# Replacements in a minibinder against a Triparma methyltransferase

The starting design is a three-helix minibinder of 66 residues, modelled against an S-adenosyl-L-methionine-dependent methyltransferase from Triparma.

Target sequence: MWSKGLQPKSSFDNGGPSPALILSMSEIQKTLPTLASTSPKKRALVPGAGRAYDAYYLASLGYESFAVDLSPTACIEARKWLVTQPSVSGTVTVLEGDFFSLDLGSPFDLIWDCTFLCALDIPARGIWARRTSELLDSSGVLLSLVFPITDSKPETEGPPYPLTVSLVEGLLLNEGLMSVGIREYTKGTHMPRMPHFGNAVVTFKKSK

Starting design: MLTPEELKEEARERLLEIAKNTKAEKLPASAQFIQIMKWFMAYVYETGDDEYFEEAFDLMRELVKS

Predicted structure:
């Protein structure tokens, strides 16, 4: 535990990226060196990014990161936070808009879906899978945090709605995306605990 | 230095403020939940304080349903 107490605004202004993303990008540096190389520049998308911490982390790795959020307030706060951050080799663009319809330009080399899918109404899951596939470059990678994984709540109760790895794999396979790696996280001393819930990051690539 | 109870109350007040703002934006429940969850996750990542996560999680769910 820190030796100093919580300071005013520090939890808003000095939050950090998801440990699951950090661990996943460390694995990508080992196993997918072409994606990890950002010369030429690679584009990364974070749907429902809100606070832009994950998008900024990806920018610190050299990505041209796009943080998309429907909330005007989230976008304002993200831009204010970004102005206070050190320059990095990549970029962050904050886009206020609907992930499902916004013109996001060229396909992405990396998409990080964290707490976005589990917030969607169940009928929107297939639409999410189609949209995500359309946004992903043919050589691109989707990192999907499957959360919450639990037996203790009905599958129809949410948000967040319970997910399983096989459910997400099925959704994405219907849209031509194959699971190529799974990293499951349990309670640990170095990761945020999810109360009573499992989580996993599943890596997907387009099947050709 | 804030006690554990004072930290919990500060987190609760911040969650309520975010919920009020996202409702004023008239966002869908999914977008409201994403915003609230992202702010709370940043709190947990920064402080390492996950003791009250379950209570805050149930509060977040209630806030988007109302």
């Amino acid at each position: 535990m820190w030796s100093k107490g919580l300071q005013p605004k520090s939890s808003f202004d000095n939050g950090g990226p998801s440990p699951a993303l950090i661990l996943s990008m460390s694995e990508i540096q080992k196993t997918l060196p072409t994606l990890a190389s950002t010369s030429p520049k690679k584009r990364a998308l974070v749907p429902g990014a809100g606070r832009a911490y994950d998008a900024y982390y990806l920018a610190s790795l050299g990505y041209e990161s796009f943080a998309v959020d429907l909330s005007p307030t989230a976008c304002i706060e993200a831009r204010k936070w970004l102005v206070t951050q050190p320059s990095v080799s990549g970029t962050v663009t904050v886009l206020e808009g609907d992930f499902f319809s916004l013109d996001l330009g060229s396909p992405f080399d990396l998409i990080w879906d964290c707490t976005f899918l589990c917030a969607l109404d169940i009928p929107a899951r297939g639409i999410w899978a189609r949209r995500t596939s359309e946004l992903l470059d043919s050589s691109g990678v989707l990192l999907s945090l499957v959360f919450p994984i639990t037996d203790s709540k009905p599958e129809t109760e949410g948000p967040p709605y319970p997910l399983t790895v096989s459910l997400v794999e099925g959704l994405l396979l219907n849209e031509g995306l194959m699971s190529v790696g799974i990293r499951e996280y349990t309670k640990g001393t170095h990761m945020p605990r999810m109360p009573h819930f499992g989580n996993a990051v599943v890596t997907f690539k387009k099947s050709k | 230095m804030l006690t554990p109870e004072e930290l919990k109350e500060e987190a609760r007040e911040r969650l309520l403020e975010i919920a009020k703002n996202t409702k004023a934006e008239k966002l869908p429940a999914s977008a409201q939940f994403i915003q609230i969850m992202k702010w709370f996750m940043a709190y947990v990542y920064e402080t390492g304080d996950d003791e009250y996560f379950e209570e805050a999680f149930d509060l977040m769910r209630e806030l988007v349903k109302s």

Helix 2 lies across the site, setting F33, I34 and M37 against a largely nonpolar surface that includes target F116, A119 and F147. Binder E25 and the following loop meet target residues L70 to T73, while helix 3 rests on the target loops around P160 and M194.

All structures and rankings here come from prediction, not measurement. Each design is compared with the parent sequence, the best one up to that point.

## E25->Q, L27->Q, D50->N and E54->D

Binder E25 hydrogen-bonds to target S71 and T73, and L27 rests on target L70 and S71. D50 meets target R193, while E54 grazes target H196. The design ranks far worse and is dropped. It has no reliable pose, so disruption around target S71 is only one possible cause.

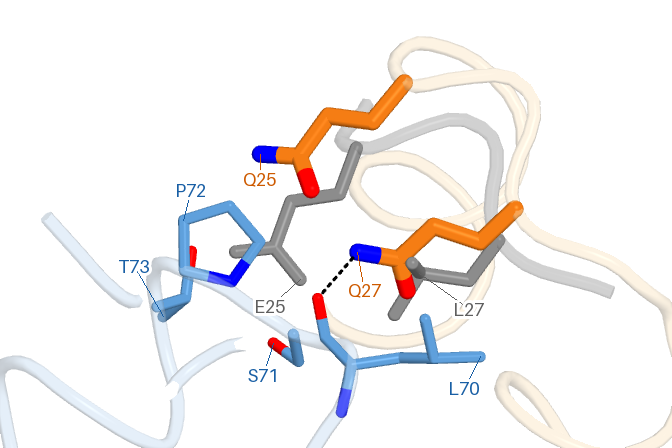
E25->Q and L27->Q beside target L70, S71, P72 and T73, with old side chains gray, new ones orange and target residues blue. Dashes in these pictures mark polar contacts in a single prediction; the text goes by what most predictions agree on, which may be fewer bonds.

## A29->E, F40->Y, A42->N and E46->A

In helix 2, A42 touches target Y53 and E46 touches target S11, while A29 and F40 have no lasting contacts. The calculation favors this design, which becomes the parent sequence.

The binder shifts: N42 keeps target Y53 and hydrogen-bonds to the backbone of target G16, and A46 meets target G15. An amide suits an exposed glycine-rich loop, although no single replacement can be credited.

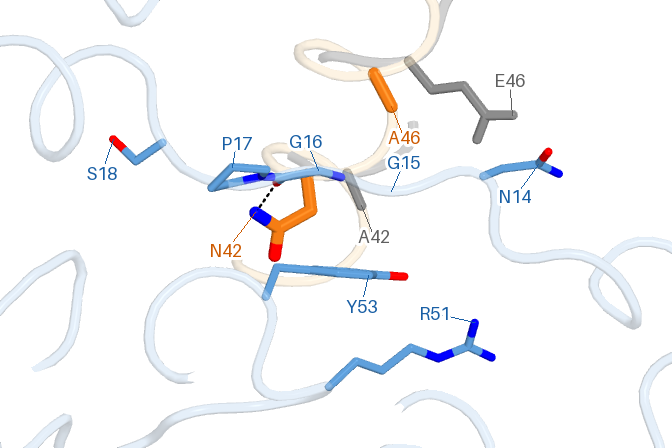
A42->N and E46->A near target G15, G16 and Y53.

## E13->K, P28->D and E54->Q

Loop residue P28 lies against target L70, E54 brushes target R193, and E13 has no regular partner. Strongly disfavored and lacking a dependable pose, the design is set aside. Exchanging a rigid proline for a charge beside leucine may contribute.

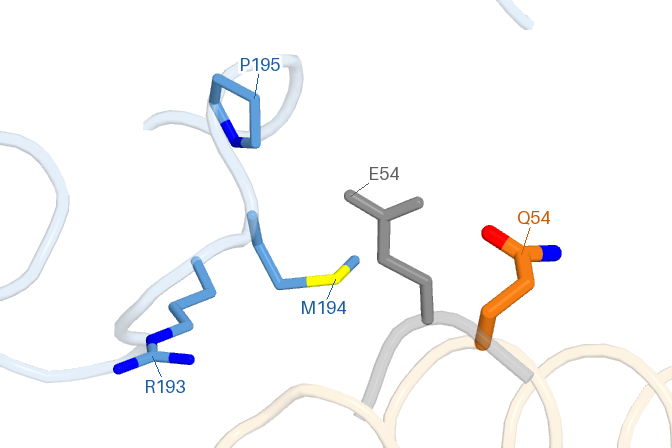
E54->Q, overlaid on the parent pose, near target R193, M194 and P195.

## T22->A and A56->V

Neither T22 in helix 1 nor A56 in helix 3 steadily contacts the target. The ranking is essentially unchanged, and the parent sequence stays. The new residues also remain off the interface, and binder S30 loses target L120 at no evident cost.

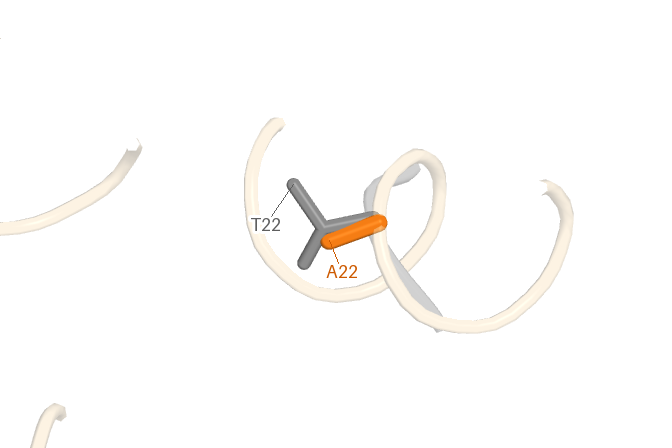
T22->A, with no target residue near enough to draw.

## P4->V and I36->L

P4 in helix 1 and I36 in helix 2 both lack persistent target contacts. This design ranks better, and both replacements are carried forward.

Neither new residue engages the target. Binder G48 gains a backbone hydrogen bond with target R193, while some contacts with target G15, G16 and G158 disappear. These exchanges do not clearly explain the gain.

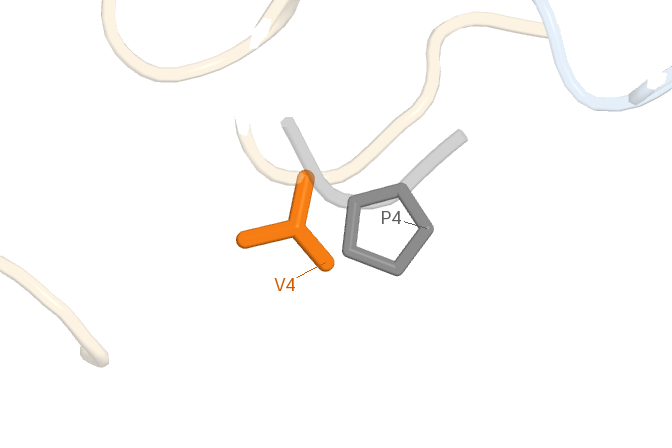
P4->V, with no target residue within drawing range.

## Y43->K

Y43, on helix 2, leans against target F12 in the parent sequence. With lysine the design ranks far worse and is discarded. No trustworthy pose emerges. The aromatic ring may cover the target phenylalanine or support the binder's fold in a way that a flexible, charged chain cannot.

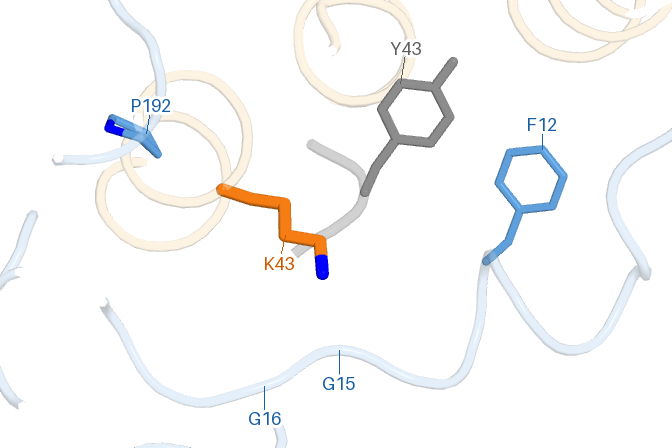
Y43->K, placed on the parent pose, near target F12, G15, G16 and P192.

## R14->Y

R14 in helix 1 forms a salt bridge with target D13. The calculation has no clear preference, so arginine stays. Tyrosine only skims target S11 and F12, which suggests that the lost bridge contributes little.

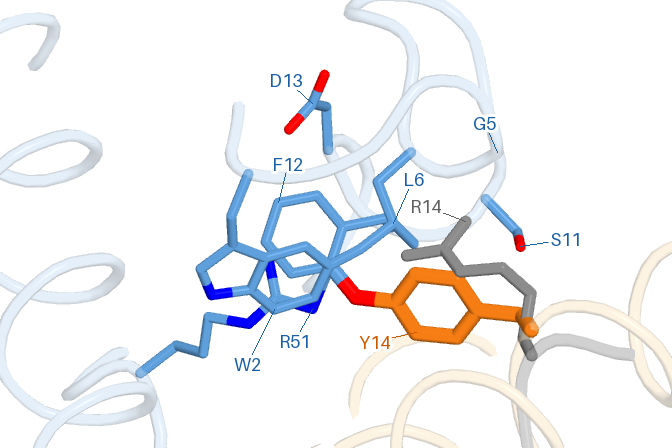
R14->Y near target S11, F12 and D13.

## T22->A

This replacement now comes alone, with T22 still away from the interface. The design ranks better and becomes the parent sequence. A22 gains no contacts to explain this. Alanine's preference for helices might help, but the earlier neutral result, with A56->V on another parent, suggests that any benefit depends on context.

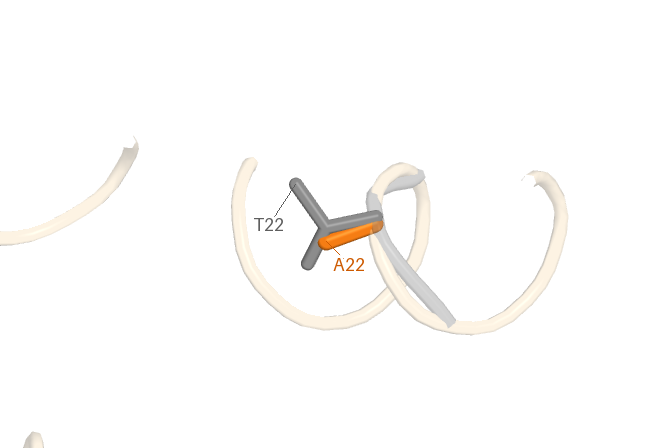
T22->A, too far from the target for its residues to appear.

## I34->Y and A46->F

I34 sits against target G48, F116 and A119, while A46 only just reaches target S3 and S11. The pair is disfavored and is not kept.

Y34 retains the same partners and F46 meets target N14, but helix 3 loses contacts with target F197 and P159. The added bulk may hinder its seating.

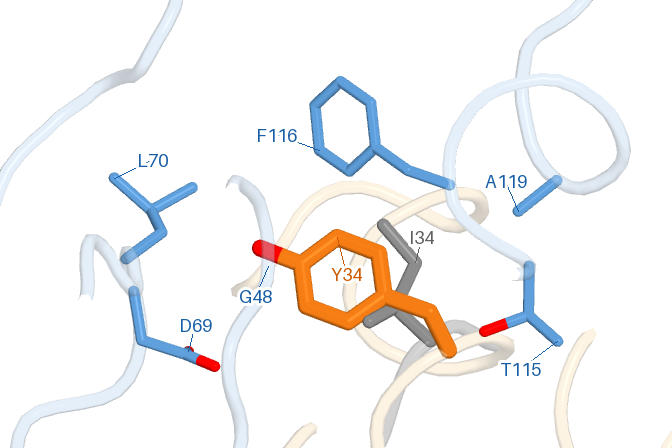
I34->Y among target G48, F116 and A119.

## L2->K, Y45->A and R61->K

L2, near the terminus, grazes target P8, and Y45 in helix 2 covers target S18 and P19. R61 in helix 3 touches target G158 and hydrogen-bonds to the backbone of target P159. Favored by the calculation, this design becomes the parent sequence.

In a shifted pose, A45 meets target G16 and P19, K61 lies on target P160, and K2 has no steady partner. N42 regains hydrogen bonding with target G16. A smaller residue at 45 may let helix 2 settle closer, though its effect is not isolated.

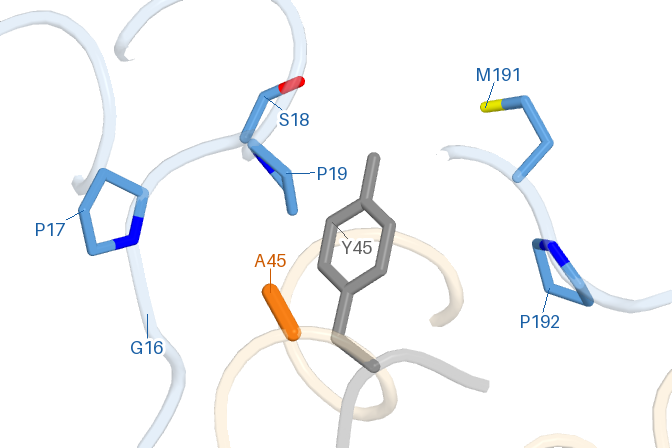
Y45->A beside target G16, P17, S18 and P19.

## F33->I and D50->W

F33 contacts target A119, P159 and P160. Loop residue D50 touches target P192 and holds target R193 through a salt bridge and a backbone hydrogen bond. The result ranks far worse, leaving the parent sequence in place.

The binder shifts, with I33 keeping the same neighbors and W50 engaging only target P192. Losing the charge pair is a plausible cause, as is losing the aromatic ring against the prolines.

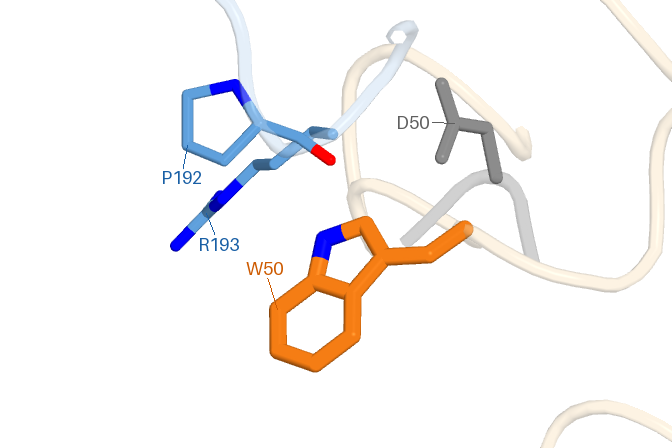
D50->W near target P192 and R193, with the parent binder overlaid on the new pose.

## E25->L

E25, at the end of helix 1, hydrogen-bonds to target S71 and T73, including the latter's backbone. The calculation strongly disfavors leucine, and glutamate stays. The binder cannot be placed with confidence, probably because a hydrocarbon side chain cannot accept these bonds.

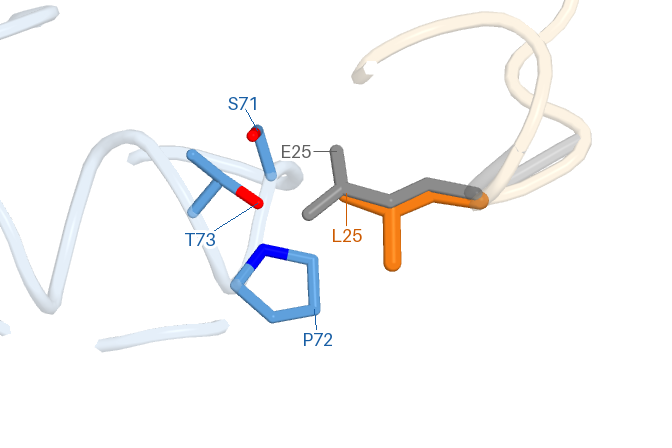
E25->L, superimposed on the parent pose, beside target S71, P72 and T73.

## W39->D

W39 in helix 2 makes only glancing contact with target R51. The design ranks worse and is not carried forward.

D39 forms a salt bridge with target R51, but binder Q35, N42 and D50 lose hydrogen bonds to target D69, D54 and R193, respectively. The new charge pair apparently fails to offset those losses.

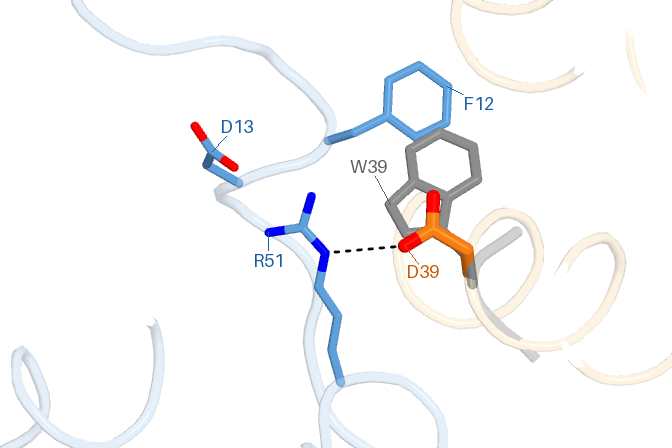
W39->D near target F12, D13 and R51.

## R14->F, E25->D, A46->V and E51->I

R14 now pairs with target E77, close to the like charge of target R51. E25 bonds to target S71 and T73, A46 touches target G15, and E51 brushes target R193. Together the replacements rank far worse, and none is kept.

D25 preserves the hydrogen bonds and V46 still meets target G15, while F14 and I51 lack stable contacts. The shorter acid may pull the binder out of register, but the lost salt bridge or the other replacements could also matter.

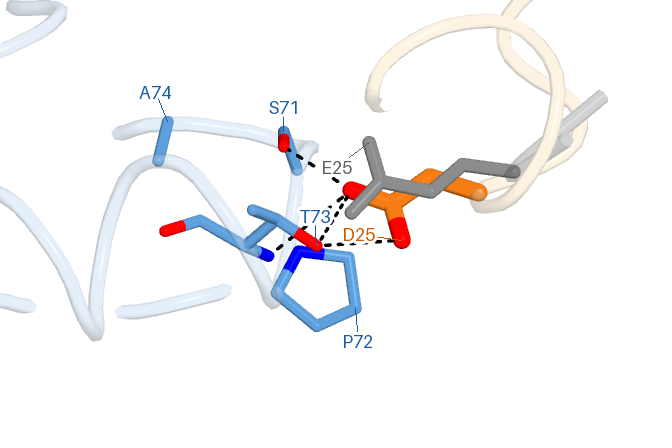
E25->D beside target S71, P72, T73 and A74.

## M1->V, I34->M, M37->Q and V64->A

I34 rests on target G48, F116 and A119, M37 on target T115 and F147, and V64 on target P159. M1 has no consistent partner. This design is heavily disfavored, so the parent sequence stands.

The pose moves: M34 loses target G48, Q37 hydrogen-bonds to target T115 but loses target F147, and V1 and A64 make no steady contact. Thinner nonpolar packing is a likely collective cause.

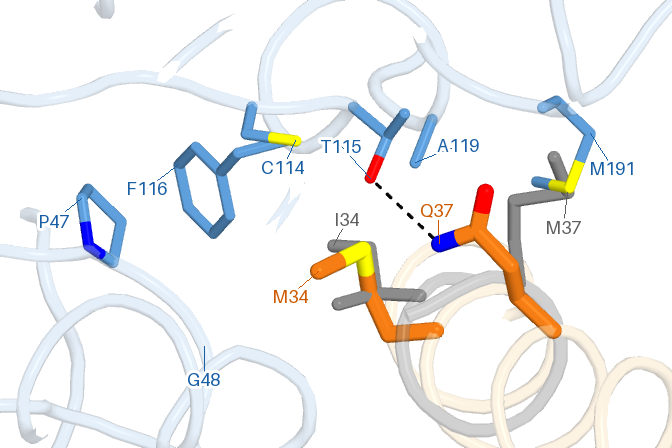
I34->M and M37->Q near target G48, T115, F116 and A119.

## The resulting design

The best design overall carries L2->K, P4->V, T22->A, A29->E, I36->L, F40->Y, A42->N, Y45->A, E46->A and R61->K. It ranks far better than the start, with a confidently predicted interface.

Final sequence: MKTVEELKEEARERLLEIAKNAKAEKLPESAQFIQLMKWYMNYVAATGDDEYFEEAFDLMKELVKS

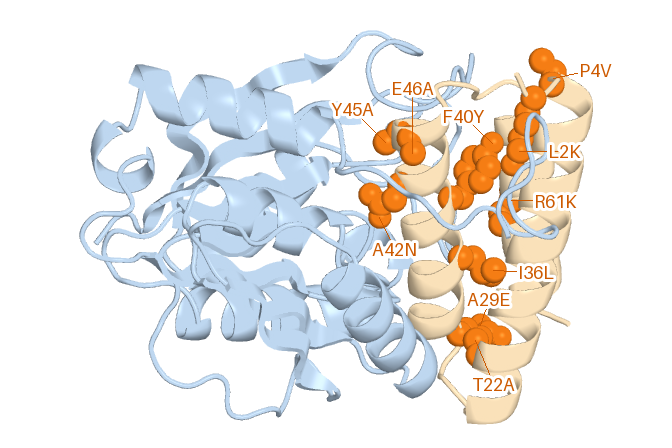
The final complex, with the target pale blue, the binder pale orange and side chains that differ from the start as orange spheres.

The predictions favor a nonpolar center, with binder F33, I34, M37, F57 and V64 covering target F116, A119, F147, P159 and P160. Around it they favor polar anchors: glutamate at 25 for target S71 and T73, asparagine at 42 for target G16 and D54, and aspartate at 50 for target R193. Small residues at 45 and 46 appear to suit the target's glycine-rich loop.

Single replacements argue against leucine at binder position 25, lysine at 43 and aspartate at 39. Combined replacements suggest, less firmly, avoiding extra bulk at 34 and 46, polar residues at 27, 28 and 37, and loss of the acid at 50.